Student: The target is a plasmid pRiA4b Orf3-like domain-containing protein from Secundilactobacillus, or possibly one domain of it: MAQGKVLQLKITLQDVNDQPVSREILVPDTVRYDQLHAIIQILFNWQNAHLHAFRPSNDTKVEYGIVMADDDFGLVETKPEGEFTALPDLKQGPVTYVYDFGDDWQHEIELTDTLSYDKVVAAGYQQLPVVINGSGAAPAEDSRTADEQVAGTQYDEQAINAQLMKLMSWWN

The starting design is an 81-residue minibinder: RNRRAVDEFLRNPYPEGLEDARKNLEREAAVAGITLEEALEKFKEFVEAVERGDEEALARFPARALEAFDGIRKRLLRLSQ

The predicted pose of the binder on its target:
Amino acid sequence: MAQGKVLQLKITLQDVNDQPVSREILVPDTVRYDQLHAIIQILFNWQNAHLHAFRPSNDTKVEYGIVMADDDFGLVETKPEGEFTALPDLKQGPVTYVYDFGDDWQHEIELTDTLSYDKVVAAGYQQLPVVINGSGAAPAEDSRTADEQVAGTQYDEQAINAQLMKLMSWWN
Amino acid sequence: RNRRAVDEFLRNPYPEGLEDARKNLEREAAVAGITLEEALEKFKEFVEAVERGDEEALARFPARALEAFDGIRKRLLRLSQ
């Protein structure tokens, strides 16, 4: 029945104030970087209003993101994120996801386990992608430049998974 | 408008209160394959273009640089308060 594997990923927002902010997800082992970008936006309650990139720790001369007409002559090659899966890089070490080059939200993405589909079903998860754990409030988008305290978004597994279901047409 | 921290950053980005802005700029310099000093000169051009409303000059910057520089400028303006 299940021929592929399921990746358990821990996504930790770096350099946040007092409390660590992390989310743990299950995704197919074929997850592409464009899919992972969409998942992370939902995990942090963000509106995809800014640029982003994935930086594999195993190769500092490559990024995955949106290839733009003005991308040339830098030390880092940007590859089209929709054409590459994340697993080869995640097997070699963490991958950093940067969202908003001005607010500079840095996330460490770490492969923490690889599961059979049978184990995922036995744990009660019927469809992927799914969030299975989380800690800390996701900061509000654009809040790193805000004077006033803007409330973050608390971890709400059910609410996040309801939003993740909307991505299922992309995989299913 | 008070731009004291912007002017300070352009002269010397190394004081500890400016570290977040400097590290952000250093990452962008590394991606572009230029030195921090060269990135500071580009950032200065950006700030001046914003202040004079020069949309044609701003359009010459790569989109990634525009996003990074605008965020750095806004963070520095808040530090100037």
């Amino acid at each position: 029945m299940a021929q592929g594997k399921v990746l358990q990923l821990k996504i930790t927002l770096q350099d946040v104030n007092d409390q660590p902010v992390s989310r743990e997800i299950l995704v197919p082992d074929t997850v592409r970087y464009d899919q992972l970008h969409a998942i992370i936006q939902i995990l942090f309650n963000w509106q995809n209003a800014h640029l982003h990139a994935f930086r594999p720790s195993n190769d500092t001369k490559v990024e995955y993101g949106i290839v733009m007409a003005d991308d040339d002559f830098g030390l880092v090659e940007t590859k089209p994120e929709g054409e590459f899966t994340a697993l080869p890089d995640l097997k070699q070490g963490p991958v950093t996801y940067v969202y908003d080059f001005g607010d500079d939200w840095q996330h460490e993405i770490e492969l923490t386990d690889t599961l059979s589909y049978d184990k995922v079903v036995a744990a009660g998860y019927q469809q992927l992608p799914v969030v299975i754990n989380g800690s800390g409030a996701a900061p509000a988008e654009d809040s790193r430049t805000a004077d006033e305290q803007v409330a973050g978004t608390q971890y709400d597994e059910q609410a996040i998974n309801a939003q993740l279901m909307k991505l299922m047409s992309w995989w299913n | 408008r008070n731009r004291r921290a912007v002017d300070e950053f352009l002269r010397n980005p190394y004081p500890e209160g400016l570290e977040d802005a400097r590290k952000n700029l250093e990452r962008e310099a590394a991606v572009a394959g230029i030195t921090l000093e060269e990135a500071l000169e580009k950032f200065k051009e950006f700030v001046e273009a914003v202040e004079r409303g020069d949309e044609e000059a701003l359009a010459r910057f790569p989109a990634r640089a525009l996003e990074a520089f605008d965020g750095i400028r806004k963070r520095l303006l808040r530090l100037s308060q």

Where do they meet?

Tutor: Binder helices 2 and 5 lie against several target loops and the neighboring strands. The site includes the target's H50 and L51, its acidic loop from D100 to D104, and its residues around L75 and T145. All structures and effects here come from computation, with no experimental measurement. Each candidate is compared with the reference, the best design so far.

Student: The first candidate has R27->T and A32->L in helix 2. R27 forms a salt bridge with target D104 and touches Q106, while A32 grazes target F73, G74 and L75. What happens?

Tutor: It comes out behind in the prediction, with no reliable placement on the target. Threonine cannot form that salt bridge, and leucine may crowd the loop, but either could be responsible.

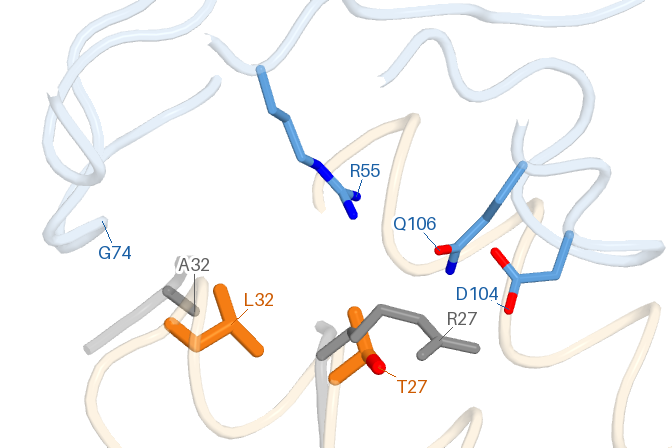
R27->T and A32->L near target R55, G74, D104 and Q106, with old side chains gray, new ones orange and target residues blue. Throughout, dashed lines are the polar contacts of just the one model drawn; a bond that most other predictions lack is treated as absent in the text.

Student: What about P62->S? That loop proline rests against target D70.

Tutor: Computed binding goes up, making this the reference. Serine still touches D70, and binder R27 gains a salt bridge with target D15. A more flexible loop may let the binder settle differently.

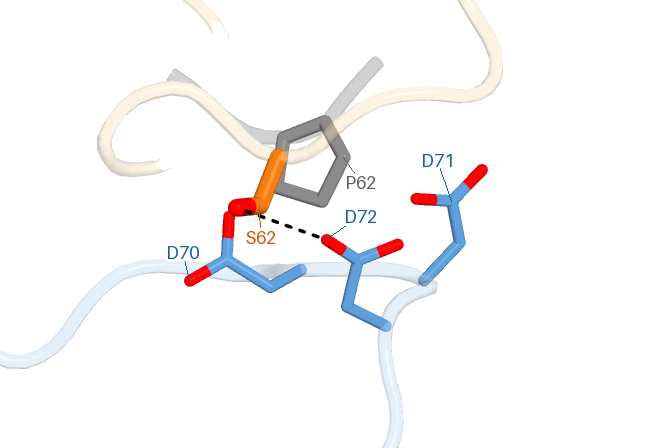
P62->S beside target D70, D71 and D72.

Student: Next come N24->Q and A59->K. N24 hydrogen-bonds to the backbone of target F101 and G102 and touches D104. A59, in helix 4, has no lasting target contact.

Tutor: The pair is predicted to boost binding and is carried forward. Q24 keeps the same partners, and K59 has none. Binder R27 loses its bridge to target D15, and binder R75 loses contact with target G102 and R144, so the contacts don't explain the gain.

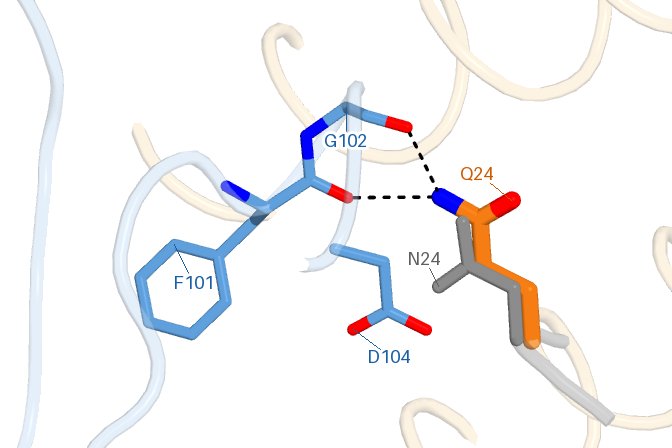
N24->Q next to target F101, G102 and D104.

Student: Suppose Q24->N and K59->A undo those mutations, alongside E28->Q and E55->R. Q24 bonds to the target backbone, E28 brushes target F101, and positions 55 and 59 make no stable contact.

Tutor: The set is predicted to be harmless but no better, so the reference stays. The mutated positions keep their contacts, while binder R27 regains target D15 and binder R75 regains target R144. Either amide seems workable at position 24.

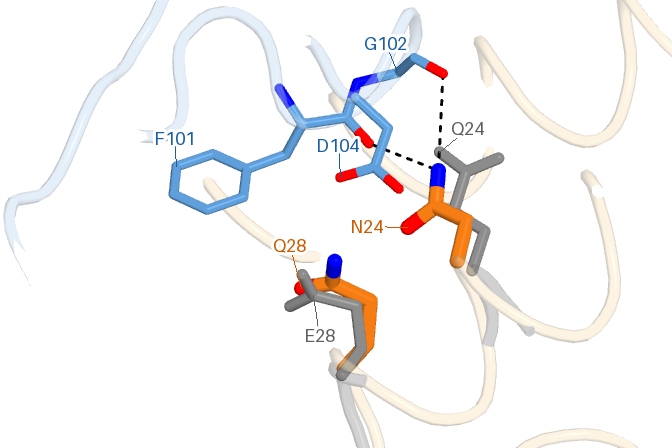
Q24->N and E28->Q by target F101, G102 and D104.

Student: How about R27->K, E28->L, E67->L and R78->G? R27 pairs with target D104, and E28 skims F101. In helix 5, E67 hydrogen-bonds to target H50 and the backbone of L51 and F101, close to D100. R78 touches target T145 and bonds to the A146 backbone.

Tutor: Computed binding falls sharply, and no dependable pose emerges. Leucine cannot make E67's hydrogen bonds, and glycine removes R78's side chain. Both are plausible causes, though neither is isolated.

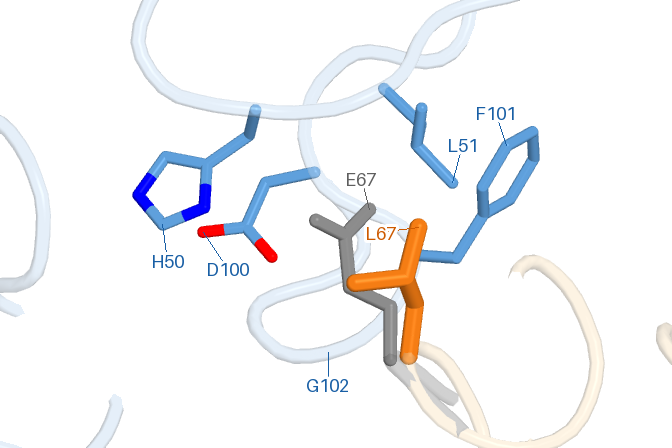
E67->L, overlaid on the earlier design's pose, with target H50, L51, D100, F101 and G102.

Student: And E67->P alone, at that glutamate bonded to target H50, L51 and F101?

Tutor: It comes out far behind in the prediction. Proline touches only F101, and the hydrogen bonds are gone. It may also distort helix 5, so lost bonds need not be the whole explanation.

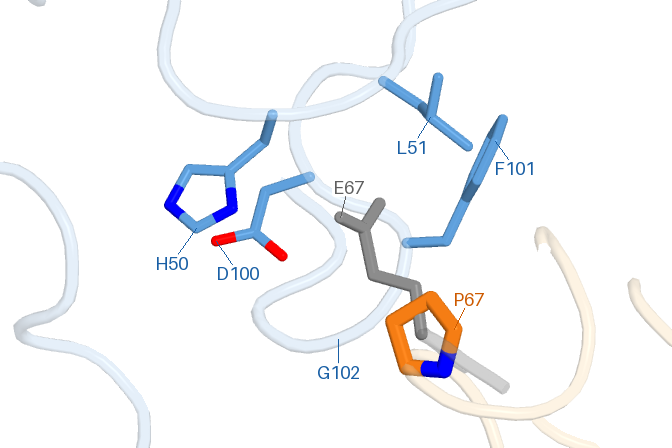
E67->P among target H50, L51, D100, F101 and G102.

Student: Another candidate combines E28->D, A32->M, K74->P and R78->K. E28 lightly touches target F101, and A32 the loop around G74. K74 and R78 both lie against target T145, with R78 also bonding to A146.

Tutor: These are expected to hurt badly, and the binder's position becomes uncertain. Proline within helix 5 is a natural suspect, since it lacks the backbone NH a helix uses, but the other mutations may contribute.

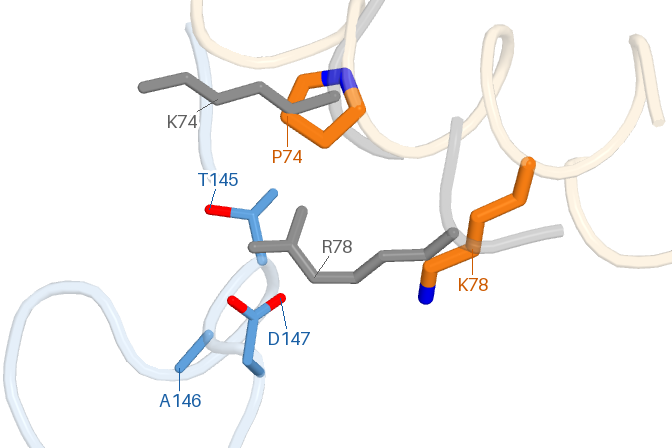
R78->K and K74->P, superimposed on the earlier pose, near target T145, A146 and D147.

Student: What does E67->D do? It shortens the side chain that reaches target H50 and the L51 and F101 backbone.

Tutor: It is predicted to diminish binding. Aspartate touches F101 but makes none of those hydrogen bonds, and binder V31 loses its backbone bond to target L75. Since the charge is unchanged, glutamate's reach probably matters, and perhaps its greater ease in a helix.

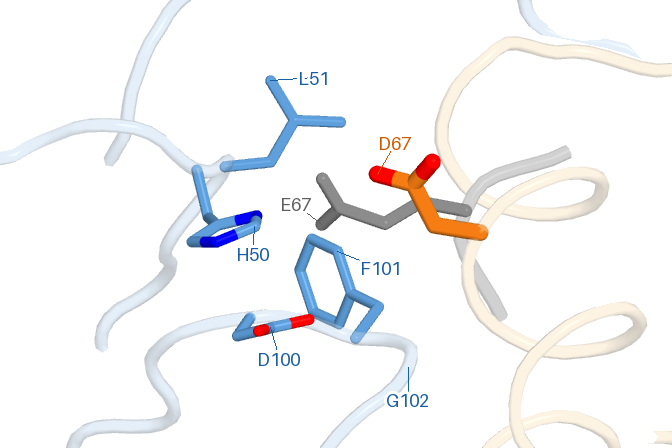
E67->D with target H50, L51, D100, F101 and G102.

Student: Then there is V31->I. This helix 2 valine sits against target V76, and its backbone bonds to that of L75.

Tutor: Computed binding goes down. Isoleucine keeps both interactions and also touches target R55. The contacts give no clear cause, though the extra carbon may fit poorly beside that charged side chain.

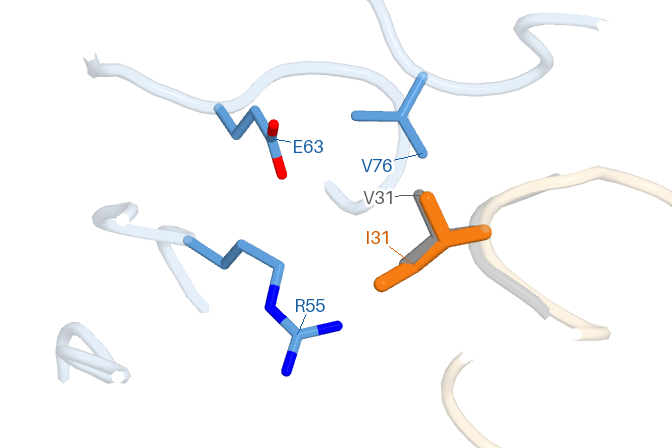
V31->I near target R55, E63 and V76.

Student: What of A21->L, E28->Q, A57->K and S80->D? E28 just reaches target F101, and the others have no persistent target contact.

Tutor: This candidate comes out ahead in the prediction and becomes the reference, with all four mutations kept. Their own contacts are unchanged, but binder R75 now bonds to the backbone of target D103 and lies against R144 and T145. The benefit may be indirect, and no single mutation can be credited.

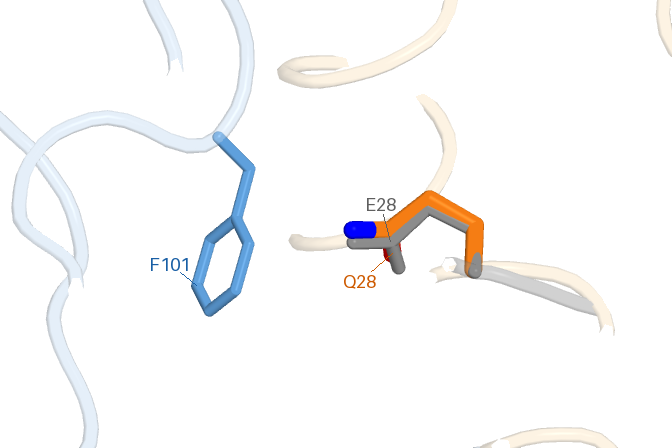
E28->Q beside target F101.

Student: Now take A63->V, A68->P, I72->A and K74->I, all in helix 5. A63 touches target M68, A68 touches F101, I72 grazes G102, and K74 meets T145.

Tutor: They are predicted to be very harmful, leaving no trustworthy bound arrangement. Proline could bend the helix right beside binder E67, and valine and isoleucine suit helices less well than the residues they replace.

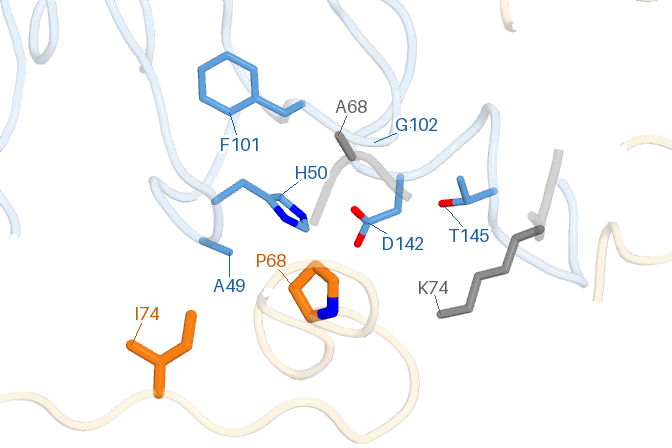
K74->I and A68->P, placed on the earlier pose, with target H50, F101, G102 and T145.

Student: How do Q24->M, E67->Q, A68->I and G71->S fare? Q24 and E67 hydrogen-bond to the target backbone around F101, A68 rests on F101, and G71 brushes target G102 and T145.

Tutor: Computed binding drops steeply, with no convincing pose. Methionine gives up Q24's amide, and glutamine at 67 replaces a hydrogen-bond acceptor with a donor. Larger residues at 68 and 71 may also hold the helix off the target.

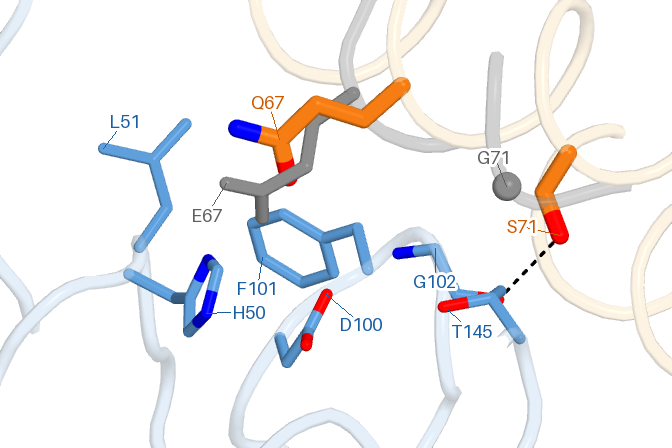
E67->Q and G71->S near target H50, L51, D100, F101, G102 and T145.

Student: And Q24->R, A30->E, A63->P and K74->R? Q24 bonds to target F101 and G102, A30 skims L75, A63 contacts M68, and K74 contacts T145.

Tutor: The combination lands far behind in the prediction. R24 keeps the G102 bond, loses the F101 bond and approaches the target's positive R144. Binder R75 loses target D103 and R144, and R74 has no stable partner, while P63 still touches M68. Binder E30 and R27 gain salt bridges to target R55 and D15, but these apparently cannot offset the disturbance.

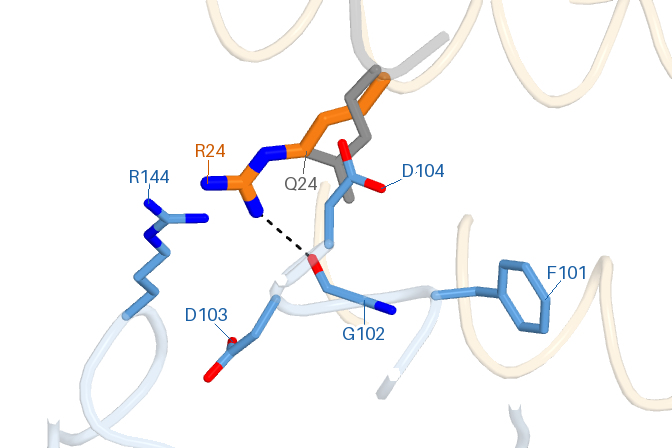
Q24->R with target F101, G102, D103, D104 and R144.

Student: Consider R27->L, A30->H, A68->L and G71->D. R27 bridges to target D104 and A68 lies on F101, while A30 is at the edge of L75 and G71 is near G102 and T145.

Tutor: They are predicted to diminish binding greatly, and the placement is unreliable. Leucine at 27 cannot pair with D104, leucine at 68 may be too bulky, and aspartate at 71 brings negative charge toward an acidic loop. Their shares cannot be separated.

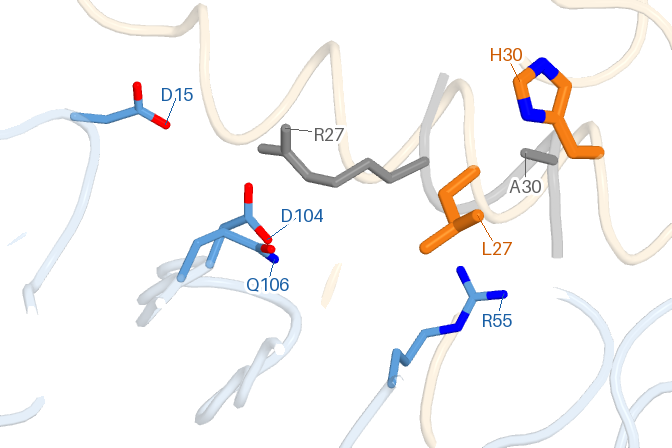
R27->L and A30->H, overlaid on the earlier pose, by target D15, R55, D104 and Q106.

Student: What about Q24->Y, S62->H, E67->V and R78->E? Q24 and E67 bond around target F101, and S62 grazes target D70 and D72. R78 bonds to the backbone of target S143, R144 and A146.

Tutor: These are expected to hurt severely, and no clear pose results. Valine cannot make E67's hydrogen bonds, and glutamate cannot donate to backbone carbonyls as R78 probably does, so several anchors may fail together.

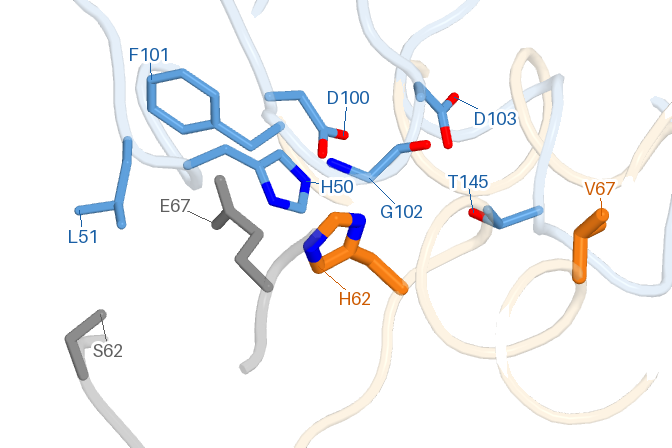
E67->V and S62->H, superimposed on the earlier pose, with target H50, L51, D100, F101 and T145.

Student: Which design is best overall?

Tutor: The tenth candidate, whose predicted binding is far better than the start's and whose modelled interface is confident. It carries A21->L, N24->Q, E28->Q, A57->K, A59->K, P62->S and S80->D: RNRRAVDEFLRNPYPEGLEDLRKQLERQAAVAGITLEEALEKFKEFVEAVERGDEEKLKRFSARALEAFDGIRKRLLRLDQ

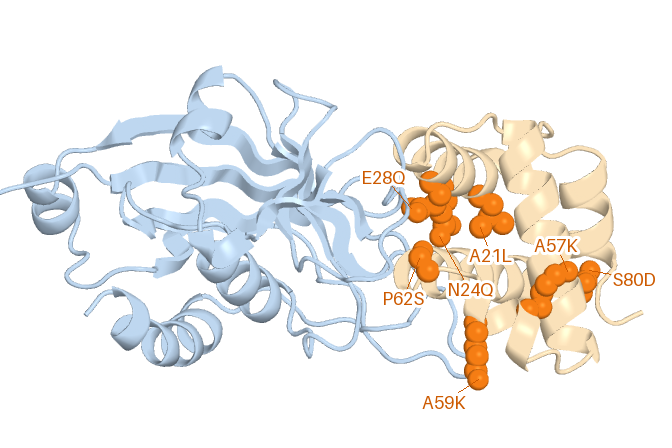
The whole final complex, with the target pale blue, the binder pale orange and side chains that differ from the start as orange spheres.

Student: So what does this target want from a binder?

Tutor: The predictions most clearly favor glutamate at binder position 67, reaching target H50 and the L51 and F101 backbone. They also prefer valine to isoleucine at 31, against target V76, and serine to proline at 62.

With less certainty, they favor an amide at 24 for the target's F101 and G102 backbone, arginine at 27 for D104, and arginines at 75 and 78 for the loop around T145. Small residues at 68 and 71 and lysine at 74 look worth keeping, though they change only in combination with others.

The predictions argue against proline in helix 5, shortening E67 and adding bulk next to target F101. The gains come with the main anchors preserved and mutations mostly at or beyond the rim of the interface.